The starting design was a 69-residue minibinder whose three helices lay against the β-strands of its target, the MATH domain and coiled-coil domain-containing protein At3g58410-like from Macadamia integrifolia.

Target sequence, possibly one domain of the protein: MTAGAISCNHIWKIEKFSELVKEFHSSEVFTAGDHKWRVNIWPKGNREEKGKSLSLFLELNDLTTLLPGRGVYVEAQLRVVDQVNGKHVERKFTVWFNDSIKTWGWGNFLSLNSLINQSKGYLVKDVCIIEAHLQLIGAIEKLGQKLE

Starting binder: MVTKKEKKKLAYRFLEEVNKLQKEAQKKGLEGKDEKFEKEAKKIFERVFAPFGDGAKFDIKEAFSILRQ

Backbone model:
């Protein structure tokens, strides 16, 4: 049971990063466990981080899990890869994803000053590499499963 | 066992309380950058599981394992 816990590592290689003109962009949808996910990036920040930071969020993209009363409890790590020195930017969170909490992440994931600093290796030949590591702790997936 | 059933009930209560905290953080745009989030989540954990009254470790993974049975 606990030995059967599901983990997933997804890599998103973003080429021509400087040519991303939309406010935010999404990775391909990927599967972890019986659920569908994607990563959303705001290259120049969302909300109050606009113009300050790269924002990075994990999204549960699975209509079935988003029905009321259902959800997935996840330990996640998002990473912007340092392609030169191996000093990645890593941020961890634990979230109950459900019909009212579909995304979670960091508006201030990585400052724009650090992102564009060539010595830090987050952009190499205009490529940014994002990794998402998910460990699915548990889920409520079926109607009628109740504690007595 | 009876303890397993209580763990399930407390796990649901914990998730409900955490969801309220998550909604507040998301509404404010604070999500992961809220330095107080983990601290507040720990307070919820301690309050919900106070009926055990001892500092026994509650493992949320164990609660979900029981839910899947």
């Amino acid at each position: 049971m606990t030995a059967g816990a599901i983990s997933c590592n997804h890599i998103w290689k973003i080429e021509k990063f400087s040519e991303l003109v939309k406010e935010f962009h999404s990775s391909e949808v990927f599967t972890a466990g019986d659920h569908k996910w994607r990563v959303n990036i705001w290259p120049k920040g969302n909300r109050e981080e606009k113009g300050k930071s790269l924002s990075l969020f994990l999204e549960l993209n699975d209509l079935t899990t988003l029905l009321p009363g259902r959800g997935v409890y996840v330990e996640a790590q998002l990473r912007v890869v340092d392609q030169v020195n191996g000093k990645h930017v890593e941020r961890k969170f634990t979230v109950w994803f459900n019909d009212s909490i579909k995304t979670w992440g960091w508006g201030n994931f990585l400052s724009l000053n650090s992102l564009i600093n060539q010595s830090k290796g987050y952009l190499v030949k205009d490529v940014c590499i994002i990794e998402a590591h998910l460990q699915l702790i548990g889920a409520i997936e079926k109607l009628g499963q109740k504690l007595e | 066992m009876v303890t397993k059933k209580e763990k399930k009930k407390l796990a649901y209560r914990f998730l409900e309380e955490v969801n309220k905290l998550q909604k507040e953080a998301q509404k404010k745009g604070l999500e992961g950058k809220d330095e107080k989030f983990e601290k507040e989540a720990k307070k919820i954990f301690e309050r919900v599981f106070a009926p055990f009254g001892d500092g026994a470790k509650f493992d949320i993974k164990e609660a979900f394992s029981i839910l899947r049975q």

Target residues are labelled as such throughout, and all others belong to the binder. Leu15 and Phe64 packed against target Tyr73 and Trp96, while Gln22, Glu31 and Phe37 gathered around target Trp104. Tyr12 and Leu67 met target Ile140.

All structures and effects described here came from computation, with no experimental measurement. Each design was made from, and compared with, the best one so far, called the parent sequence.

## Design 1: positions 32 and 38

With Gly32→His and Glu38→Leu, the modelled interface deteriorated. Gly32 had made a backbone hydrogen bond with target Gly105, whereas histidine rested on target Trp106 instead. Glycine may have allowed a loop shape that histidine disfavored, although Leu38, without a steady contact, could also have contributed.

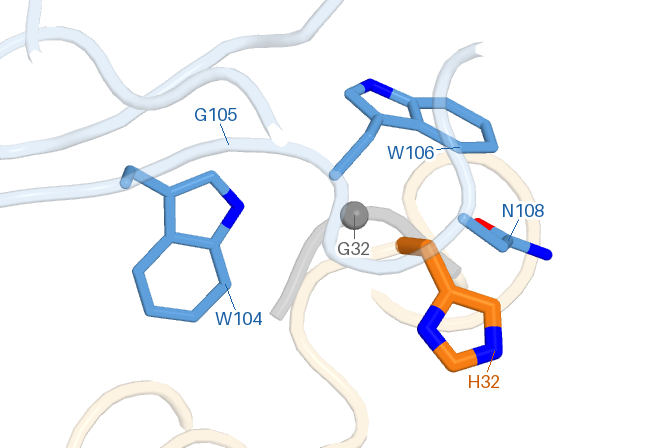
Gly32→His near target Gly105 and Trp106, with the old side chain gray, the new one orange and target residues blue. Dashes in these pictures mark polar contacts in a single prediction; some don't hold up in repeat predictions, and the text doesn't count them.

## Design 2: positions 29 and 67

Gly29→Ala with Leu67→Arg was predicted to be deleterious. Ala29 gained contact with target Arg47, but Arg67 lost leucine's packing against target Ile140 and its backbone hydrogen bond to target Gln145. A charged side chain probably suited that nonpolar spot less well.

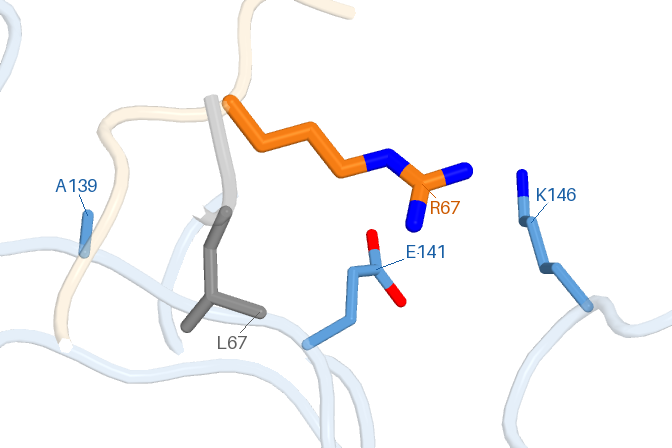
Leu67→Arg near target Ala139, Glu141 and Lys146, with the old binder overlaid on the new pose.

## Design 3: positions 22 and 23

Predicted affinity decreased sharply with Gln22→Lys and Lys23→Thr. Gln22 had hydrogen-bonded to the backbone of target Trp96 while nestling among target Trp96, Ile101 and Trp104, and Lys23 had touched the same isoleucine. The variant could not be placed reliably, so its contacts were unknown. Burying a charge at position 22 was one plausible cost.

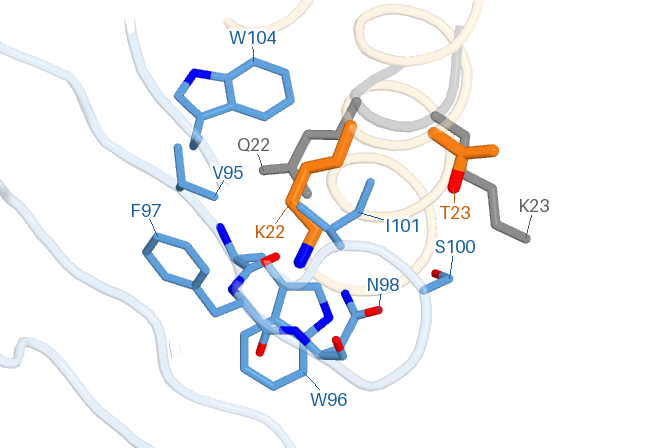
Gln22→Lys and Lys23→Thr overlaid on the parent's pose, near target Trp96, Ile101 and Trp104.

## Design 4: positions 15 and 31

Leu15→Phe and Glu31→Tyr together were predicted to be severely damaging. Both positions kept their partners, but Phe14 lost target Tyr73, and polar links to target Arg47 and Glu48 disappeared. The larger rings may have displaced their neighbors.

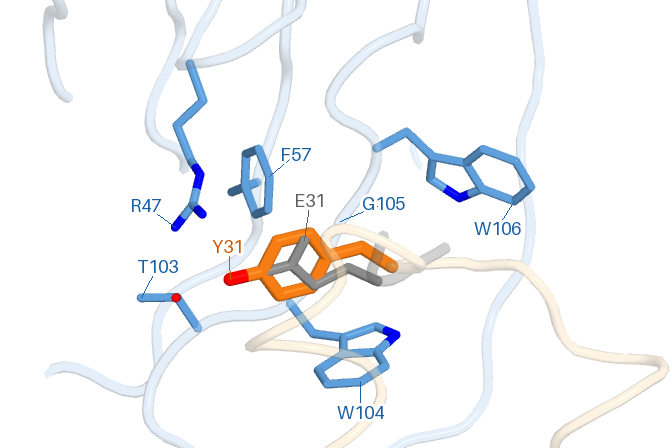
Glu31→Tyr near target Arg47, Phe57 and Trp104.

## Design 5: positions 19, 37, 61 and 68

With Asn19→Thr, Phe37→Leu, Lys61→Arg and Arg68→Asn, the modelled interface improved. Thr19 hydrogen-bonded to target Trp96 and Asn98, where asparagine had bonded to target Asn98 and Ser100. Asn68 reached the backbone of target Ala139, while Leu37 and Arg61 preserved existing contacts. Threonine's short hydroxyl side chain may have suited the tryptophan's polar edge, but no replacement was isolated. All four entered the parent sequence.

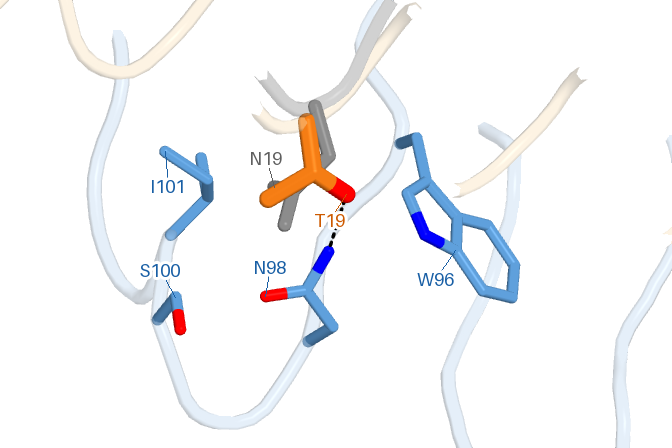
Asn19→Thr near target Trp96, Asn98 and Ser100.

## Design 6: positions 34 and 52

Asp34→Ser with Phe52→Leu was predicted to be beneficial. In helix 2, Ser34 hydrogen-bonded to the backbone of target Lys92, where aspartate had lacked a steady partner. The preceding loop traded bonds with target Gly105 and Trp106 for one with target Trp104. Position 52 stayed off the interface, though it could have acted through the binder's fold. Both replacements were carried forward.

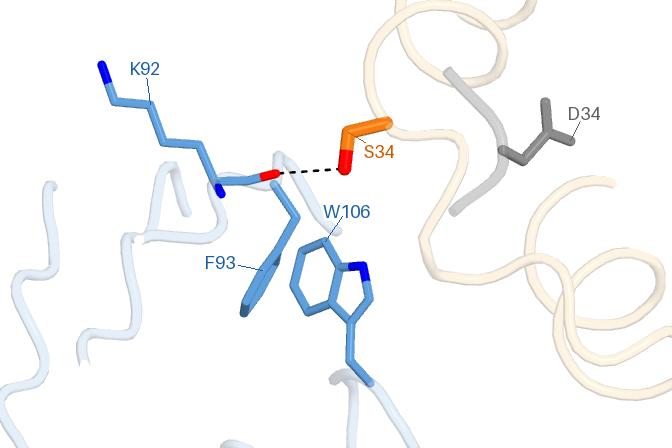
Asp34→Ser near target Lys92 and Phe93, with the old binder overlaid on the new pose.

## Design 7: positions 12 and 64

The modelled interface deteriorated greatly with Tyr12→Gln and Phe64→Gln. Phe64 had spanned target Tyr73, Trp96 and Gly138 through Ile140, but glutamine retained only the glycine. Position 12 exchanged target Ile140 and Leu147 for target Leu143. Polar amides probably covered this hydrophobic surface poorly.

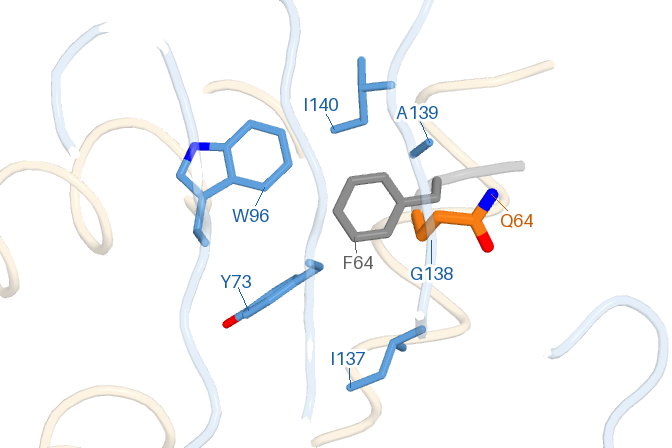
Phe64→Gln near target Tyr73, Trp96 and Gly138.

## Design 8: positions 15 and 31

Leu15→Ala and Glu31→Asp decreased predicted affinity steeply. Alanine still touched target Trp96 but no longer reached target Tyr73 or Ile140. Asp31 gave up target Trp104 and bonded to the backbone of target Gly107. Either shortening could have left aromatic surface uncovered.

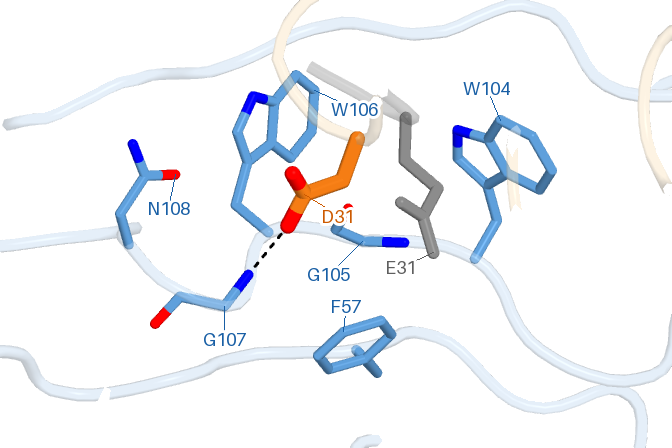
Glu31→Asp near target Trp104 and Gly107.

## Design 9: positions 31, 37, 38 and 64

The combination of Glu31→Lys, Leu37→Ile, Glu38→Asp and Phe64→Tyr was predicted to be highly deleterious. Lys31 lost its hold on target Trp104, and Tyr64 lost target Ala139 and Ile140. Contacts at positions 37 and 38 were unchanged, making the reversed charge and the added hydroxyl the likelier causes.

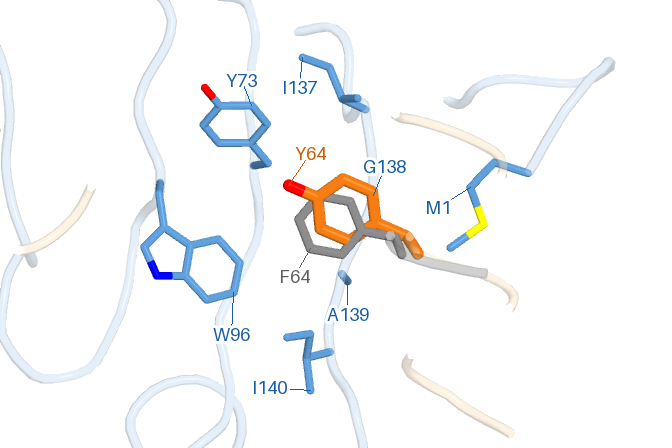
Phe64→Tyr near target Tyr73, Trp96, Ala139 and Ile140.

## Design 10: positions 23 and 38

Predicted affinity increased with Lys23→Ile and Glu38→Asp. Ile23 only grazed target Ser100 and Ile101, against which lysine had packed, and position 38 remained marginal. Val18 newly met target Tyr73, but the contacts at the replaced positions did not explain the gain. Both replacements joined the parent sequence.

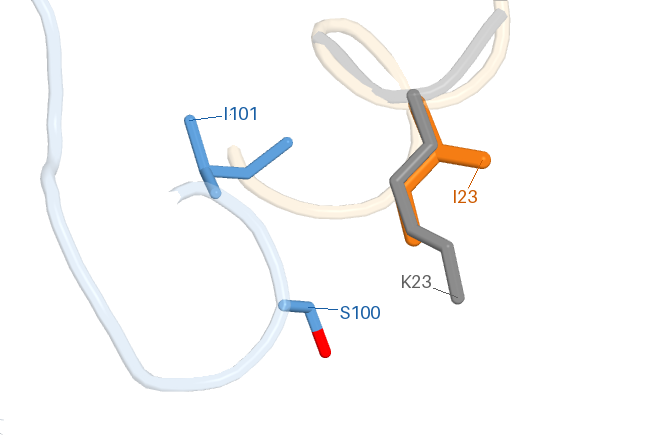
Lys23→Ile beside target Ser100 and Ile101.

## Design 11: positions 19 and 61

Thr19→Ile with Arg61→Thr was predicted to be very damaging. Isoleucine, branched like threonine but lacking its hydroxyl, touched target Trp96 without the hydrogen bonds to it and to target Asn98. The shorter Thr61 lost target Ile137. Either loss could have mattered.

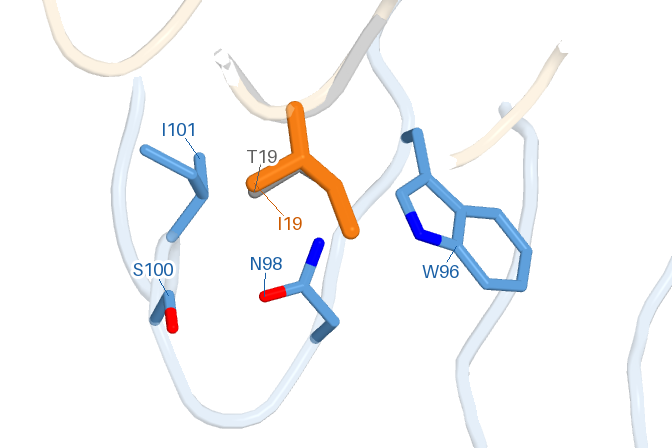
Thr19→Ile near target Trp96 and Asn98.

## Design 12: positions 14, 15, 25 and 34

With Phe14→Leu, Leu15→Phe, Ala25→Phe and Ser34→Lys, the modelled interface deteriorated severely. Positions 14, 15 and 18 all lost target Tyr73. Phe25 gained packing against target Trp104, and Lys34 rested on target Lys92 without serine's hydrogen bond. As in design 4, phenylalanine at position 15 may have been too bulky for helix 1 to sit closely.

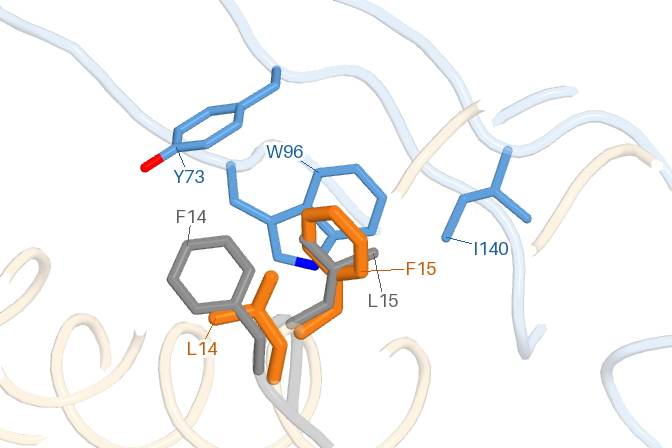
Leu15→Phe and Phe14→Leu near target Tyr73, Trp96 and Ile140.

## Design 13: positions 22 and 61

Gln22→Ala and Arg61→Leu decreased predicted affinity. Ala22 kept target Ile101 and Trp104 but lost both packing and hydrogen bonding with target Trp96. Since Leu61 still met target Ile137, the missing glutamine seemed the more probable cause.

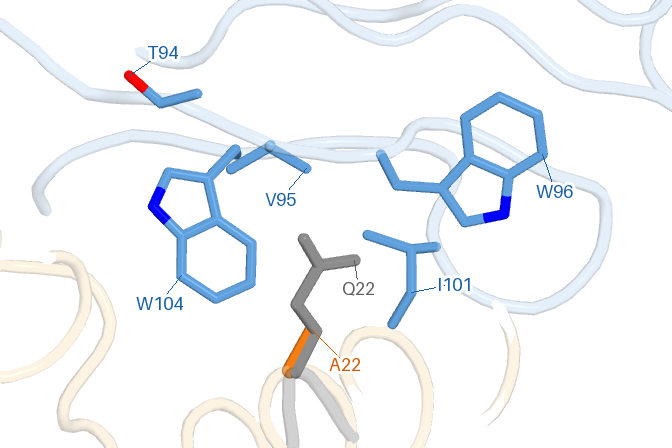
Gln22→Ala near target Trp96, Ile101 and Trp104.

## Design 14: positions 38 and 68

Asp38→Glu and Asn68→Arg, both returns to starting residues, were predicted to be neutral. In the parent, these positions had only brushed target Thr94 and Ala139, respectively, and neither replacement found a steady partner, so there was apparently little to lose. The parent sequence was retained.

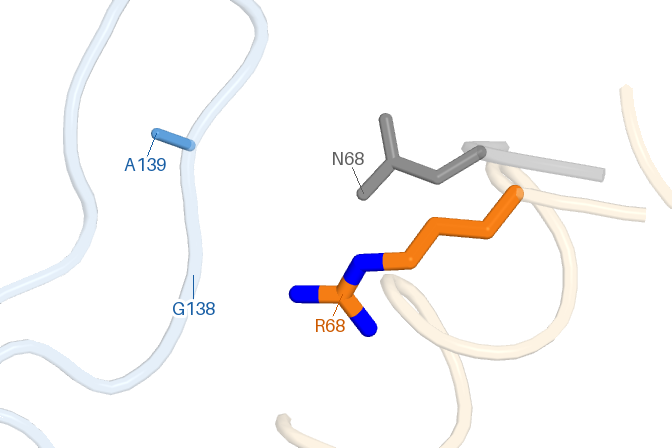
Asn68→Arg near target Gly138 and Ala139.

## Design 15: positions 14 and 64

Phe14→Ala with Phe64→Trp was predicted to be damaging. Tryptophan kept phenylalanine's partners and added target Ile137 and Ile140. However, Ala14 and Val18 lost target Tyr73, and Leu15 lost target Ile140. The bigger ring may have crowded helix 1, or simply failed to compensate for the removal of Phe14.

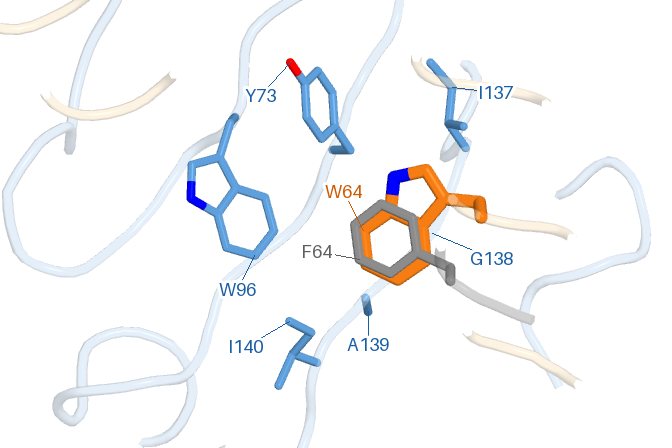
Phe64→Trp near target Tyr73, Trp96, Ile137 and Ile140.

## Design 16: positions 15 and 34

A large decrease in predicted affinity followed Leu15→Ile and Ser34→Leu. Ile15 kept only target Trp96, and Leu34 lost the bond to target Lys92. Isoleucine matches leucine in size but branches nearer the backbone, so shape may have mattered as much as hydrophobicity.

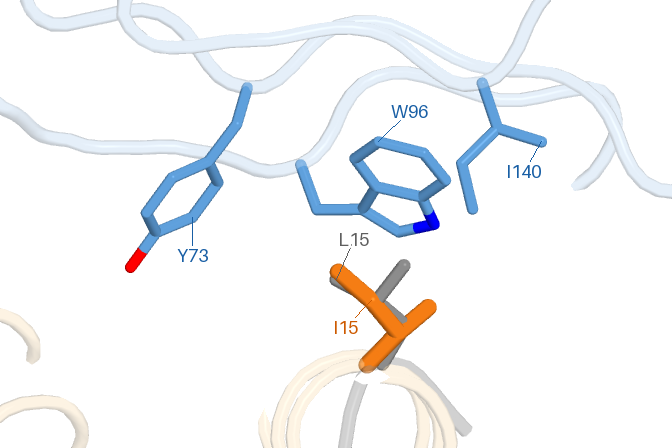
Leu15→Ile near target Tyr73, Trp96 and Ile140.

## Design 17: positions 15, 34, 61 and 64

Together, Leu15→Ile, Ser34→Val, Arg61→Trp and Phe64→Gln were predicted to be strongly deleterious. Positions 14, 15, 18 and 64 all lost target Tyr73, and Gln64 touched only target Ile137, as did Trp61. Val34 traded a hydrogen bond for contact with target Trp106. Disruption of the hydrophobic cluster probably dominated.

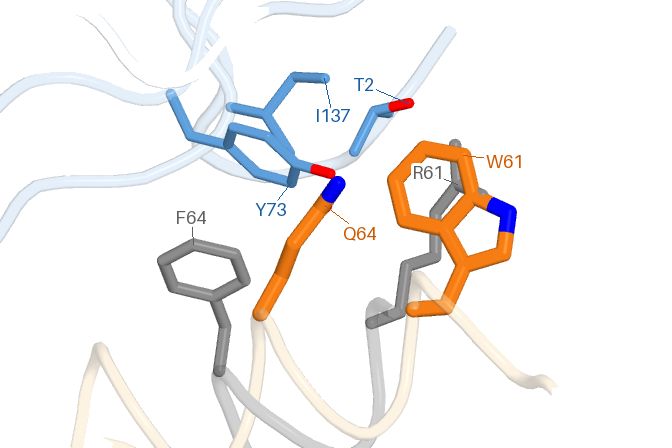
Phe64→Gln and Arg61→Trp near target Tyr73 and Ile137, with the old binder overlaid on the new pose.

## Design 18: positions 12 and 34

Tyr12→Arg and Ser34→Lys were predicted to be tolerated, with essentially no change. Arg12 lost target Ile140, while Lys34 packed against target Lys92 in place of serine's hydrogen bond, and Val18 gained target Trp96. This suggested that the setbacks in designs 7 and 12 owed more to their other replacements. Neither change was kept.

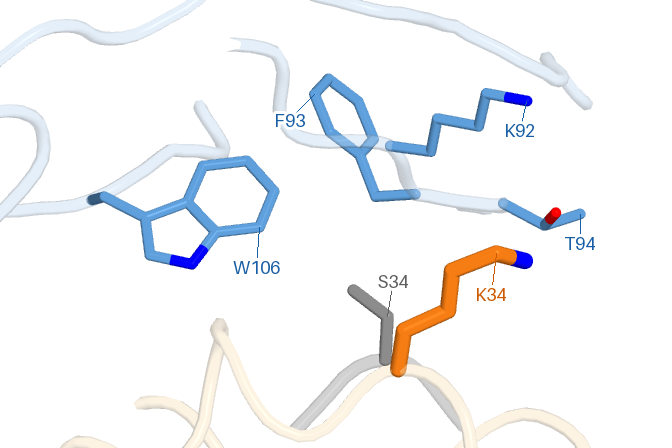
Ser34→Lys near target Lys92, Phe93 and Trp106.

## The sequence and its interface

Design 10 was the best overall, with a confidently modelled interface that was greatly improved over the start. It carried Asn19→Thr, Lys23→Ile, Asp34→Ser, Phe37→Leu, Glu38→Asp, Phe52→Leu, Lys61→Arg and Arg68→Asn.

Final binder: MVTKKEKKKLAYRFLEEVTKLQIEAQKKGLEGKSEKLDKEAKKIFERVFAPLGDGAKFDIREAFSILNQ

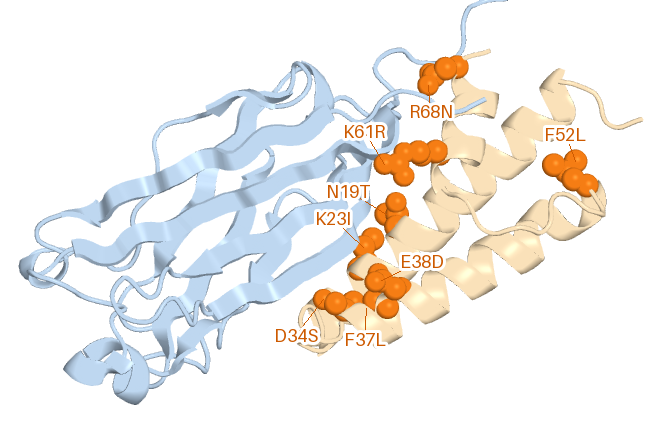
The final complex, with the target pale blue, the binder pale orange and side chains that differ from the start as orange spheres.

Because replacements always came in groups, preferences at single positions remained inferences. The predictions favored a closely fitted hydrophobic cluster over target Tyr73, Trp96, Ile137 and Ile140, centered on Leu15 and Phe64 and supported by Phe14, Val18, Ile60 and Leu67. Beside it, they favored polar side chains placed to form hydrogen bonds: Thr19 to target Trp96 and Asn98, and Gln22 to the backbone of target Trp96. Gln26, Glu31 and Leu37 supplied side chains long enough to cover target Trp104.

Positions 12, 34, 38 and 68 appeared more forgiving. The predictions argued against changing the size or branching of Leu15, adding polarity at position 64, removing the hydrogen-bonding groups of Thr19 or Gln22, replacing Glu31, or putting a charge at position 67.